# Single substitutions in a nanobody designed against RsfS

A tryptophan on a β-strand marks the site studied here on RsfS, the ribosomal silencing factor of Bacillota. Strands, helices and loops surround it with hydrophobic and charged side chains. Every structure and binding outcome below comes from computation rather than experiment.

Target sequence: MDTENFKNEIVEVLKEKKAKDLISIEVRDVTTLTDYFVICTGTSDRHRKSMADDVQEKAEALGMTVSMPVEGYNQSKWILIDCMDVVVNIFEKETRSRYNLEKLWSDGVLEEIRENNKEEKK

Starting nanobody (VHH, 119 residues): QVQLQESGGGLVQAGGSLRLSCAASERISDILIMGWYRQAPGKEREFVATISSFGPKDYADSVKGRFTISRDNAKNTVYLQMNSLKPEDTAVYYCAAGKQGGGTVSEYWGQGTQVTVSS

Predicted complex (target, then binder):
């Protein structure tokens, strides 16, 4: 599976889980670390953990190895799931604002992900 | 646990320069992101600059072009070079770090160093 298709599968998992302010940043021409950052906000500890669990499950179902255990993250304000070519960041809102990864990686190609509802993007 | 120690603050005249240092108790190559924040008396702590272990840097608009963040992995130190200092740069400057582990990123803070810019 090419990296863009893998990123899109992860994004769809997060959309279905109602992730807030979901974006992706293509960075393959900016860094050798990864091809994509996927960044979103979860509204509670349970929401962030649930999104992380589903991302890990999807990545494993697509044949990716998540290189670190995801245990102990159930109260985390910043969950990081390293799927090699895609790195997923699931934040609490205040913590996201503190590090502002969107600005840090502004040389990448940003994509804002619309919600599945009929609500217009703001 | 990461311990961070700031140094290099002091009193300087407007237009002058200072270099702040943040020494880490662990290898900074193992720390995902480090940065500088500042707090003036009676104000909230505000963002100054960040640097990723992978290279990218970010700056607050108010310091862009005057301040430069850099890192020296061999010395486990992050620097903030502050040029063309203004009285409004007067604050306590704090170093912060985000260290990944176990699928999470934990946040650590230094105790701060005072920078005072006289007119």
């Amino acid at each position: 599976m090419d990296t863009e298709n893998f990123k899109n599968e992860i994004v769809e998992v997060l959309k279905e889980k109602k992730a807030k302010d979901l974006i992706s940043i293509e960075v393959r021409d900016v860094t050798t670390l990864t091809d994509y950052f996927v960044i979103c906000t979860g509204t509670s500890d349970r929401h962030r953990k649930s999104m992380a669990d589903d991302v890990q499950e999807k990545a494993e179902a697509l044949g990716m190895t998540v290189s670190m255990p995801v245990e102990g993250y159930n109260q985390s304000k910043w969950i990081l799931i390293d799927c090699m070519d895609v790195v997923v960041n699931i934040f609490e809102k205040e913590t996201r604002s503190r590090y502002n990864l969107e600005k840090l990686w502004s040389d990448g190609v940003l994509e804002e992900i619309r919600e599945n509802n009929k609500e217009e993007k703001k | 646990q990461v311990q961070l120690q700031e140094s290099g603050g002091g009193l300087v005249q407007a237009g002058g320069s200072l270099r702040l240092s943040c020494a880490a108790s662990e290898r900074i190559s193992d720390i995902l992101i480090m940065g500088w924040y500042r707090q003036a008396p009676g104000k909230e702590r505000e963002f100054v600059a960040t640097i990723s272990s992978f290279g990218p840097k970010d700056y607050a608009d108010s310091v862009k072009g005057r301040f430069t963040i850099s890192r020296d992995n061999a010395k486990n130190t992050v620097y903030l070079q502050m040029n063309s200092l203004k009285p409004e740069d007067t604050a306590v400057y704090y170093c912060a770090a985000g260290k990944q582990g176990g699928g999470t990123v934990s946040e650590y803070w230094g105790q701060g160093t005072q920078v005072t810019v006289s007119s």

Numbering is sequential along each chain and follows no antibody scheme. Each mutant is made from, and compared with, the parent sequence, meaning the best design up to that point.

## 1. Mutant I33L

Binder Ile33, in CDR1, rests against target Trp78 and Tyr99. The predicted outcome of I33L is a large loss of affinity. The mutant cannot be placed reliably on the target. Since leucine matches isoleucine in size and hydrophobicity, side-chain branching probably matters here.

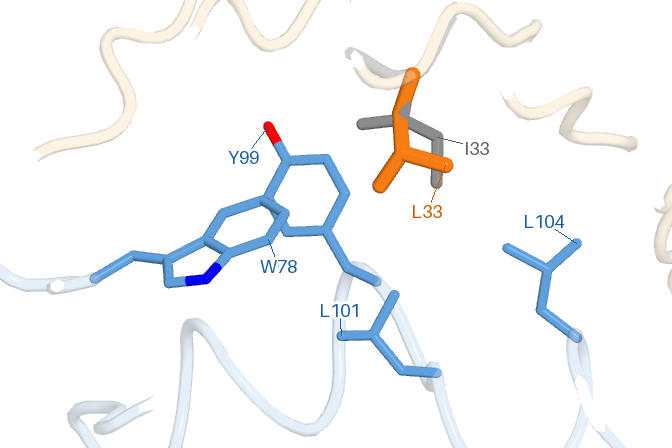
I33L, with the old side chain in gray, the new one in orange, and target Trp78, Tyr99, Leu101 and Leu104 in blue. In every panel, a dashed line is a polar contact in that particular model; the discussion ignores those that don't recur across predictions.

## 2. Mutant G102Y

G102Y adds an aromatic ring in CDR3, where glycine only grazes target Pro69, Val70 and Glu71. Computed binding is essentially unchanged, and the parent sequence stays. Tyr102 lies against target Pro69, and binder Asp61 gains a salt bridge to target Lys103, but these contacts bring no evident benefit.

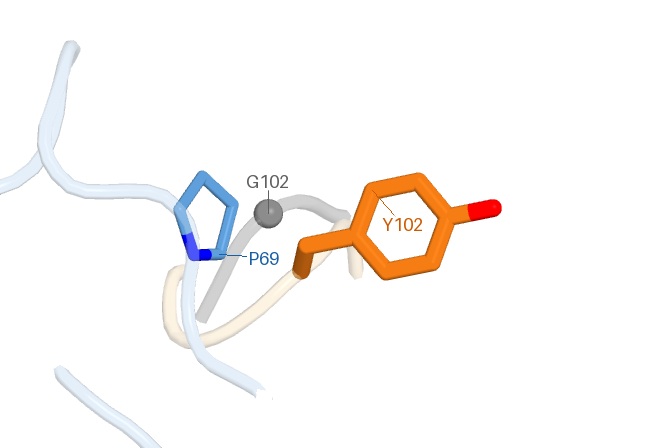
G102Y beside target Pro69.

## 3. Mutant P56L

Binder Pro56, in CDR2, sits against target Leu104 and Trp105. P56L leaves the predicted hold on the target much looser. No dependable binding geometry emerges. Proline restricts the backbone, so its removal may disturb the shape of the loop.

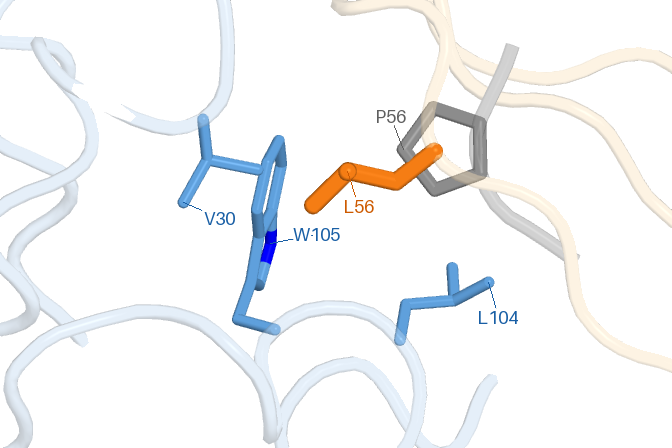
P56L with target Val30, Leu104 and Trp105.

## 4. Mutant K57F

K57F replaces a CDR2 lysine that only brushes target Leu104. A large loss of affinity is predicted. The mutant's placement is uncertain, and the marginal original contact does not explain so large an effect.

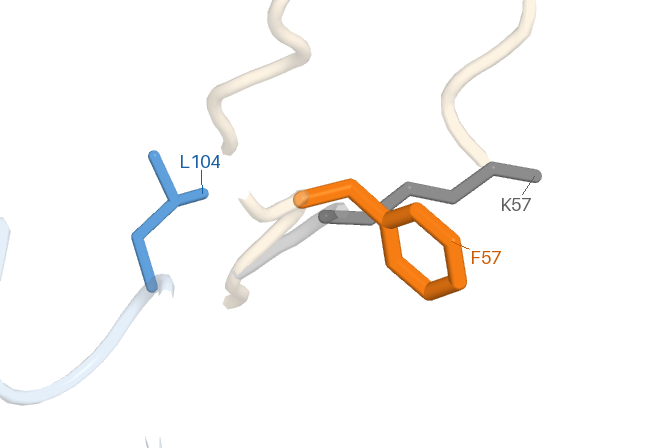
K57F superimposed on the parent's pose, near target Leu104.

## 5. Mutant I33K

I33K introduces a positive charge where the CDR1 isoleucine meets target Trp78 and Tyr99. Modelled binding is greatly weakened relative to the parent sequence, with no well-defined complex. Burying a charge is probably costly, although the leucine result suggests that losing isoleucine's shape is damaging in itself.

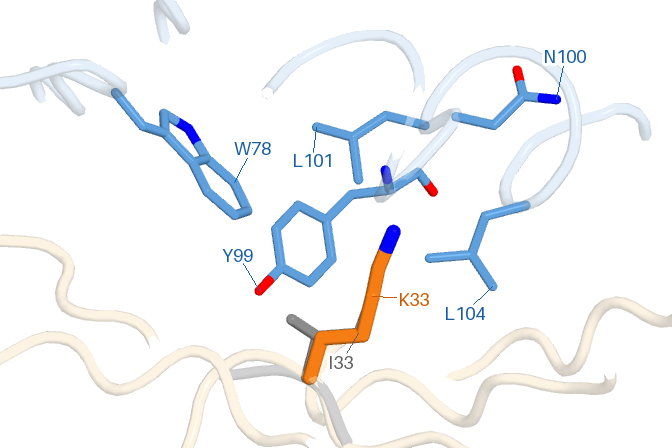
I33K overlaid on the parent's pose, among target Trp78, Tyr99, Asn100, Leu101 and Leu104.

## 6. Mutant G98A

G98A adds a methyl group in CDR3, where binder Gly98 scarcely reaches target Tyr99. The predicted hold becomes tighter, and G98A enters the parent sequence. Ala98 contacts both target Trp78 and Tyr99, while binder Ile33 trades its contact with Trp78 for one with target Leu104. The methyl group probably fills a small gap beside the two rings, and alanine may also steady the backbone.

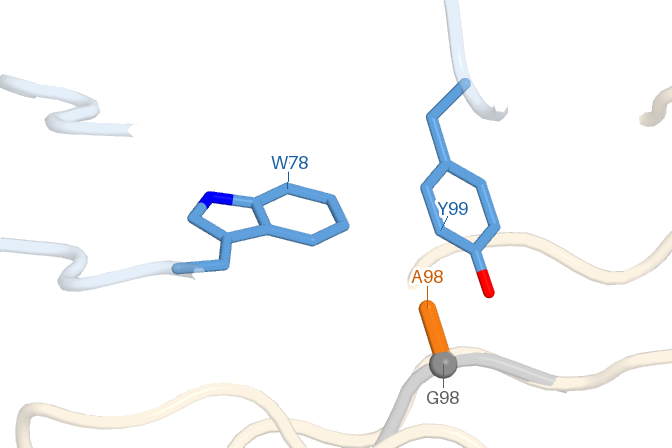
G98A with target Trp78 and Tyr99.

## 7. Mutant A98V

A98V enlarges the alanine now lying against target Trp78 and Tyr99. The predicted outcome is a steep fall in affinity, and the bound arrangement becomes unclear. With alanine ahead of both glycine and valine, the space appears to fit a methyl group but not a branched side chain.

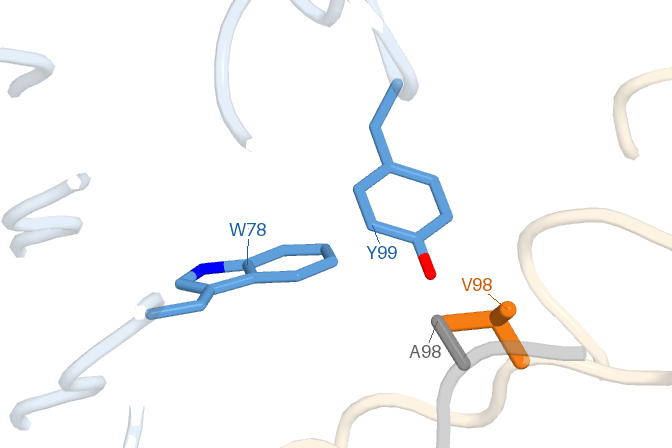
A98V beside target Trp78 and Tyr99.

## 8. Mutant P56F

P56F puts an aromatic ring where the CDR2 proline meets target Leu104 and Trp105. Computed binding is far weaker than for the parent sequence. No trustworthy pose results, suggesting that hydrophobic surface cannot stand in for proline's compact, constrained ring.

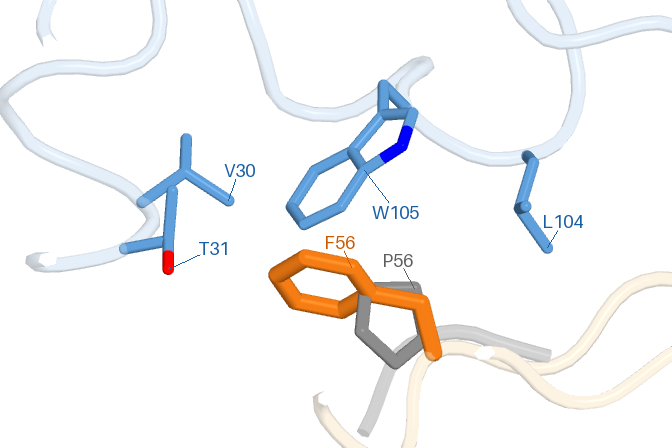
P56F superimposed on the parent's pose, with target Val30, Thr31, Leu104 and Trp105.

## 9. Mutant V105Y

Binder Val105, in CDR3, forms a backbone-to-backbone hydrogen bond with target Trp78 and nestles against Trp78 and Leu80. V105Y leaves the modelled hold much looser. The binder has no reliable orientation, perhaps because tyrosine is too bulky to let the two backbones pair.

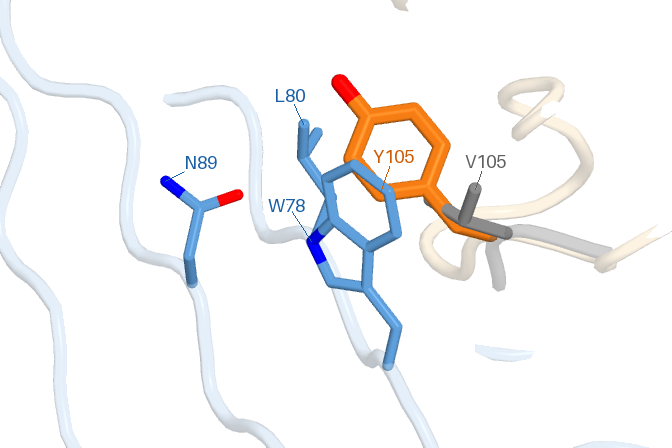
V105Y with target Trp78, Leu80 and Asn89.

## 10. Mutant D58E

Binder Asp58, in CDR2, contacts target Lys103 and Leu104 and forms a salt bridge with the lysine. For D58E, the prediction is a loss of affinity. Glu58 still touches both residues, but the salt bridge is gone. The extra methylene probably carries the carboxylate out of position.

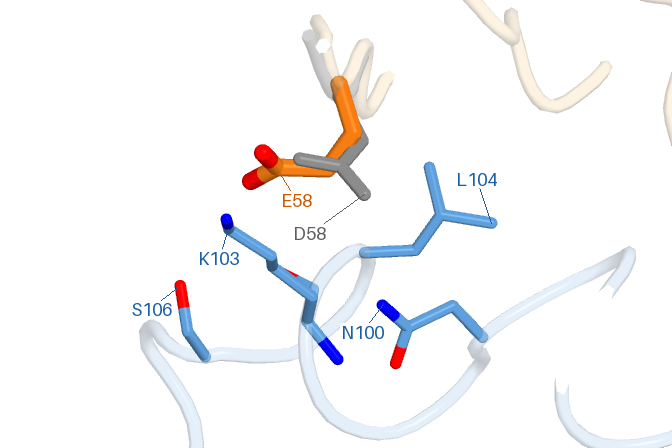
D58E among target Asn100, Lys103, Leu104 and Ser106.

## 11. Mutant P56W

P56W places the largest side chain at the proline's contact with target Leu104 and Trp105. Predicted binding is sharply weakened relative to the parent sequence. The complex is poorly defined, and crowding may compound the loss of backbone restraint.

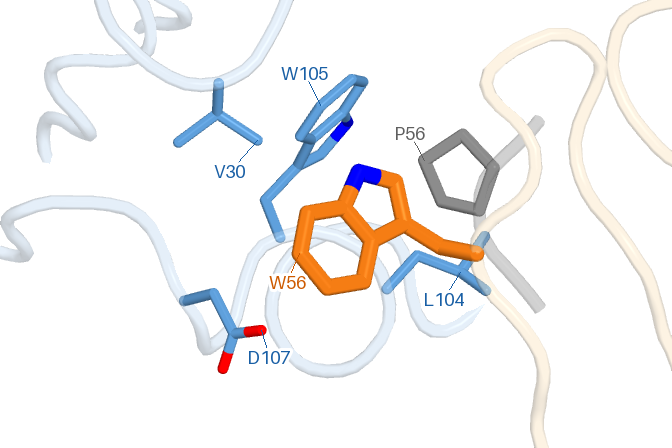
P56W with target Val30, Leu104, Trp105 and Asp107.

## 12. Mutant Q100R

Binder Gln100, in CDR3, leans on target Leu80. Q100R tightens the predicted hold and is carried forward with G98A. Arg100 keeps the Leu80 contact and reaches target Asp82, forming a salt bridge. Arginine likely suits this spot because its aliphatic stem can cover the leucine while its charged tip meets the acid.

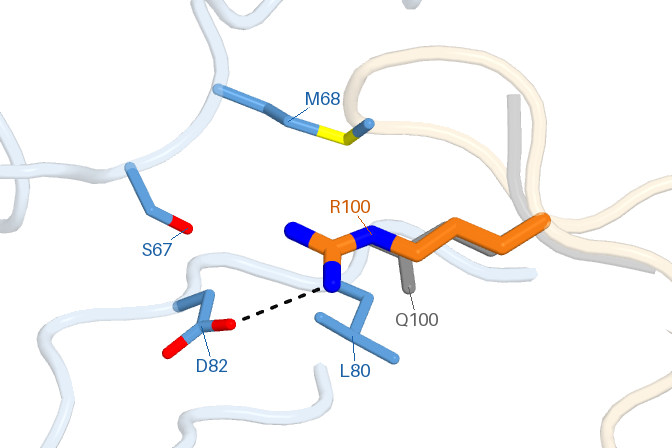
Q100R with target Ser67, Met68, Leu80 and Asp82.

## 13. Mutant P56L on the G98A/Q100R parent

P56L again replaces the proline adjoining target Leu104 and Trp105, now in the updated parent sequence. The predicted outcome is a large loss of affinity. This time Leu56 is modelled against both residues, so the contacts do not explain the loss, which may instead reflect loop conformation.

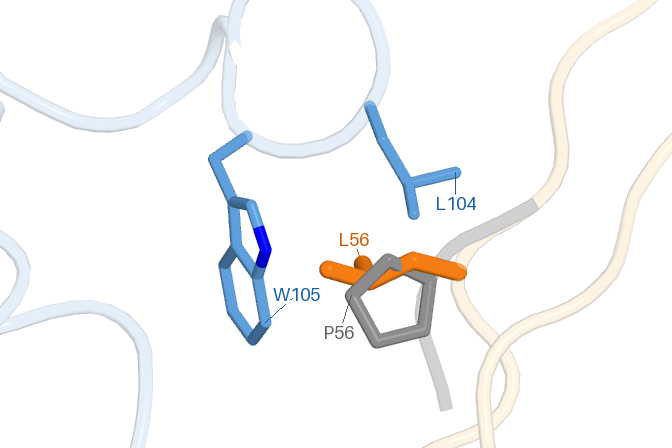
P56L beside target Leu104 and Trp105.

## 14. Mutant T104L

T104L replaces a CDR3 threonine that touches target Tyr73 and Ser76. Computed binding is much weakened relative to the parent sequence, and no convincing pose is found. The flanking binder residues, Gly103 and Val105, both hydrogen-bond to the target backbone in the parent, and β-branched threonine may support that extended stretch better than leucine.

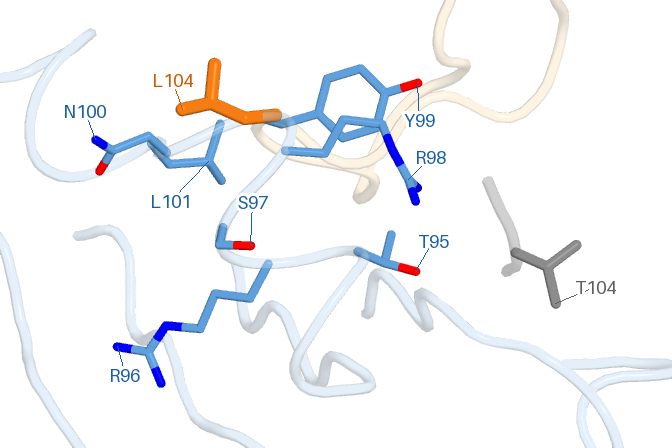
T104L overlaid on the parent's pose, with target residues Thr95 through Leu101.

## 15. Mutant P56S

P56S substitutes a small polar residue for the proline facing target Leu104 and Trp105. The expected hold is far looser. Ser56 retains Leu104 but loses Trp105, and binder Arg100 loses its packing against target Asp82. Small and large replacements alike fare poorly, which points to a need for proline's particular geometry.

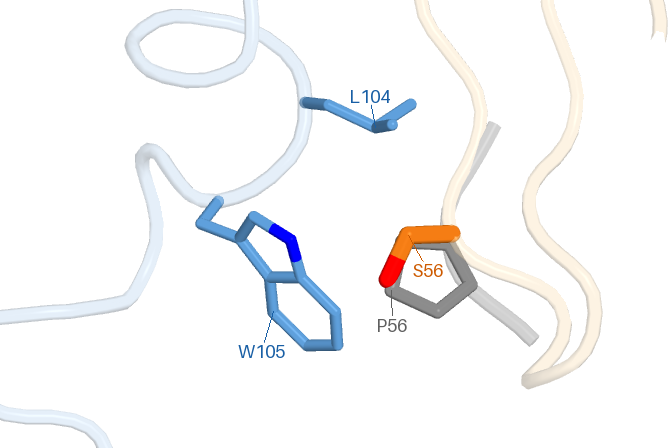
P56S with target Leu104 and Trp105.

## 16. Mutant F54A

F54A removes a CDR2 aromatic ring that lies against target Leu33 and Trp105. The predicted outcome is a gain of affinity, and F54A joins the parent sequence. Ala54 touches the same two residues. The contacts alone do not explain the gain, but the ring may have crowded a place where a methyl group suffices.

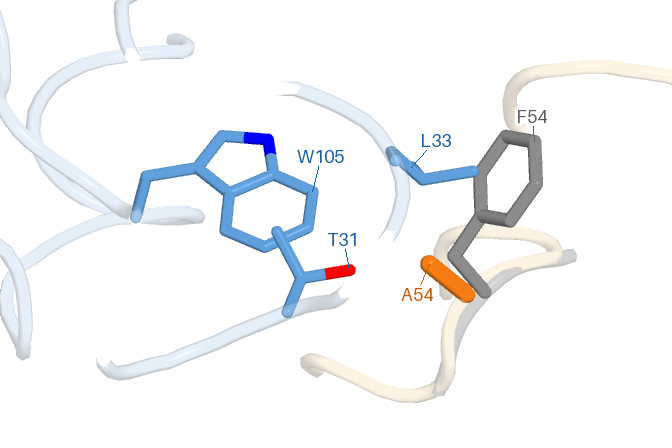
F54A near target Thr31, Leu33 and Trp105.

## 17. Mutant L32M

L32M alters a CDR1 leucine that, in the current parent, only skims target Trp78 and Leu80. Modelled binding is about the same, and the substitution is not kept. Met32 makes fuller contact with both residues, a benefit possibly offset by the cost of ordering a more flexible side chain.

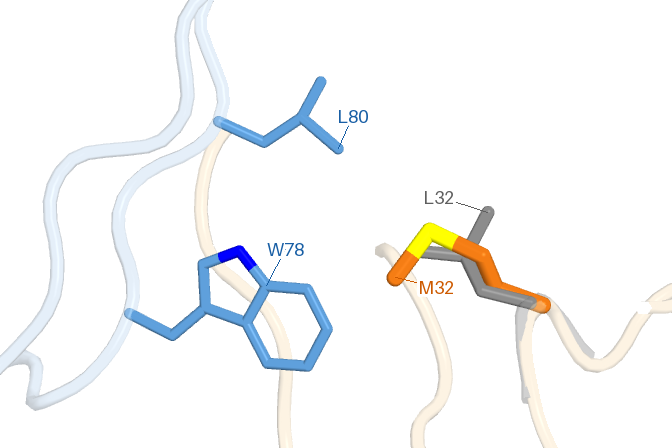
L32M beside target Trp78 and Leu80.

## 18. Mutant V105A

V105A trims the CDR3 valine that covers target Trp78 and Leu80 and hydrogen-bonds to the Trp78 backbone. It leaves the predicted hold much looser. Ala105 has no stable target contact, and the binder shifts. Binder Leu32 moves onto target Leu33, Phe37 and Trp105, while binder Ile33 leaves target Tyr99, Ala54 leaves target Leu33, and Tyr37 loses its hydrogen bond to target Arg98. Together with V105Y, this suggests that valine's intermediate size anchors the pose.

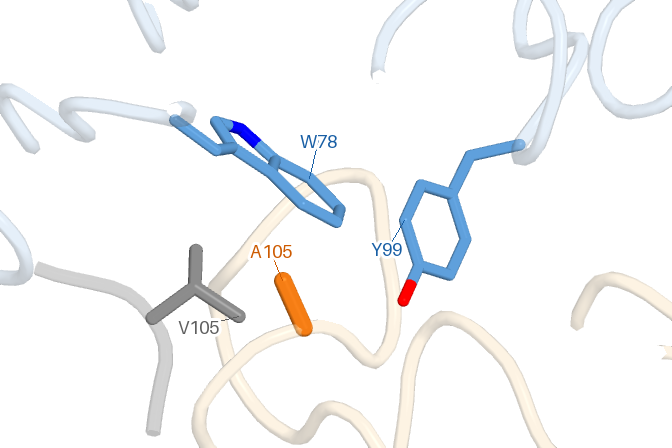
V105A with the old binder laid onto the new pose, near target Trp78 and Tyr99.

## The best design

F54A/G98A/Q100R ranks highest, with predicted binding far stronger than that of the starting nanobody and a confidently modelled interface.

Final sequence: QVQLQESGGGLVQAGGSLRLSCAASERISDILIMGWYRQAPGKEREFVATISSAGPKDYADSVKGRFTISRDNAKNTVYLQMNSLKPEDTAVYYCAAAKRGGGTVSEYWGQGTQVTVSS

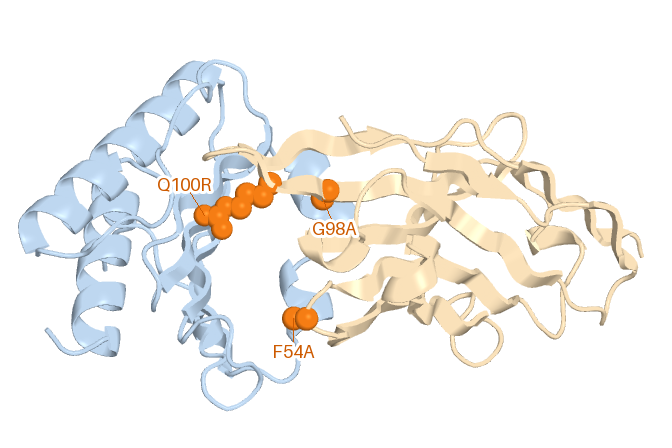
The whole final complex, with the target in pale blue, the binder in pale orange and the side chains that differ from the start as orange spheres.

## What RsfS wants from a binder

Along the target strand, the predictions favor backbone pairing of binder Gly103 and Val105 with target Leu80 and Trp78, respectively, with threonine between them. Binder Arg100 adds a salt bridge to target Asp82 while lying against Met68 and Leu80. Around target Trp78 and Tyr99, closely fitted hydrophobic residues do best: alanine at binder position 98 and isoleucine at 33.

Near target Leu104 and Trp105, the favored CDR2 has alanine at 54, proline at 56, lysine retained at 57, and aspartate at 58 to pair with target Lys103. Binder Tyr37, Glu107 and Trp109 surround target Arg98, with Glu107 supplying a salt bridge, although no mutant tests their contribution.

The predictions argue against replacing binder Pro56, resizing Val105, exceeding alanine at 98, or introducing lysine at 33, phenylalanine at 57 or leucine at 104. Even the conservative I33L and D58E reduce predicted affinity, while extra contact at binder positions 32 and 102 brings no clear gain. Overall, they favor exact fit and well-placed charge over added bulk.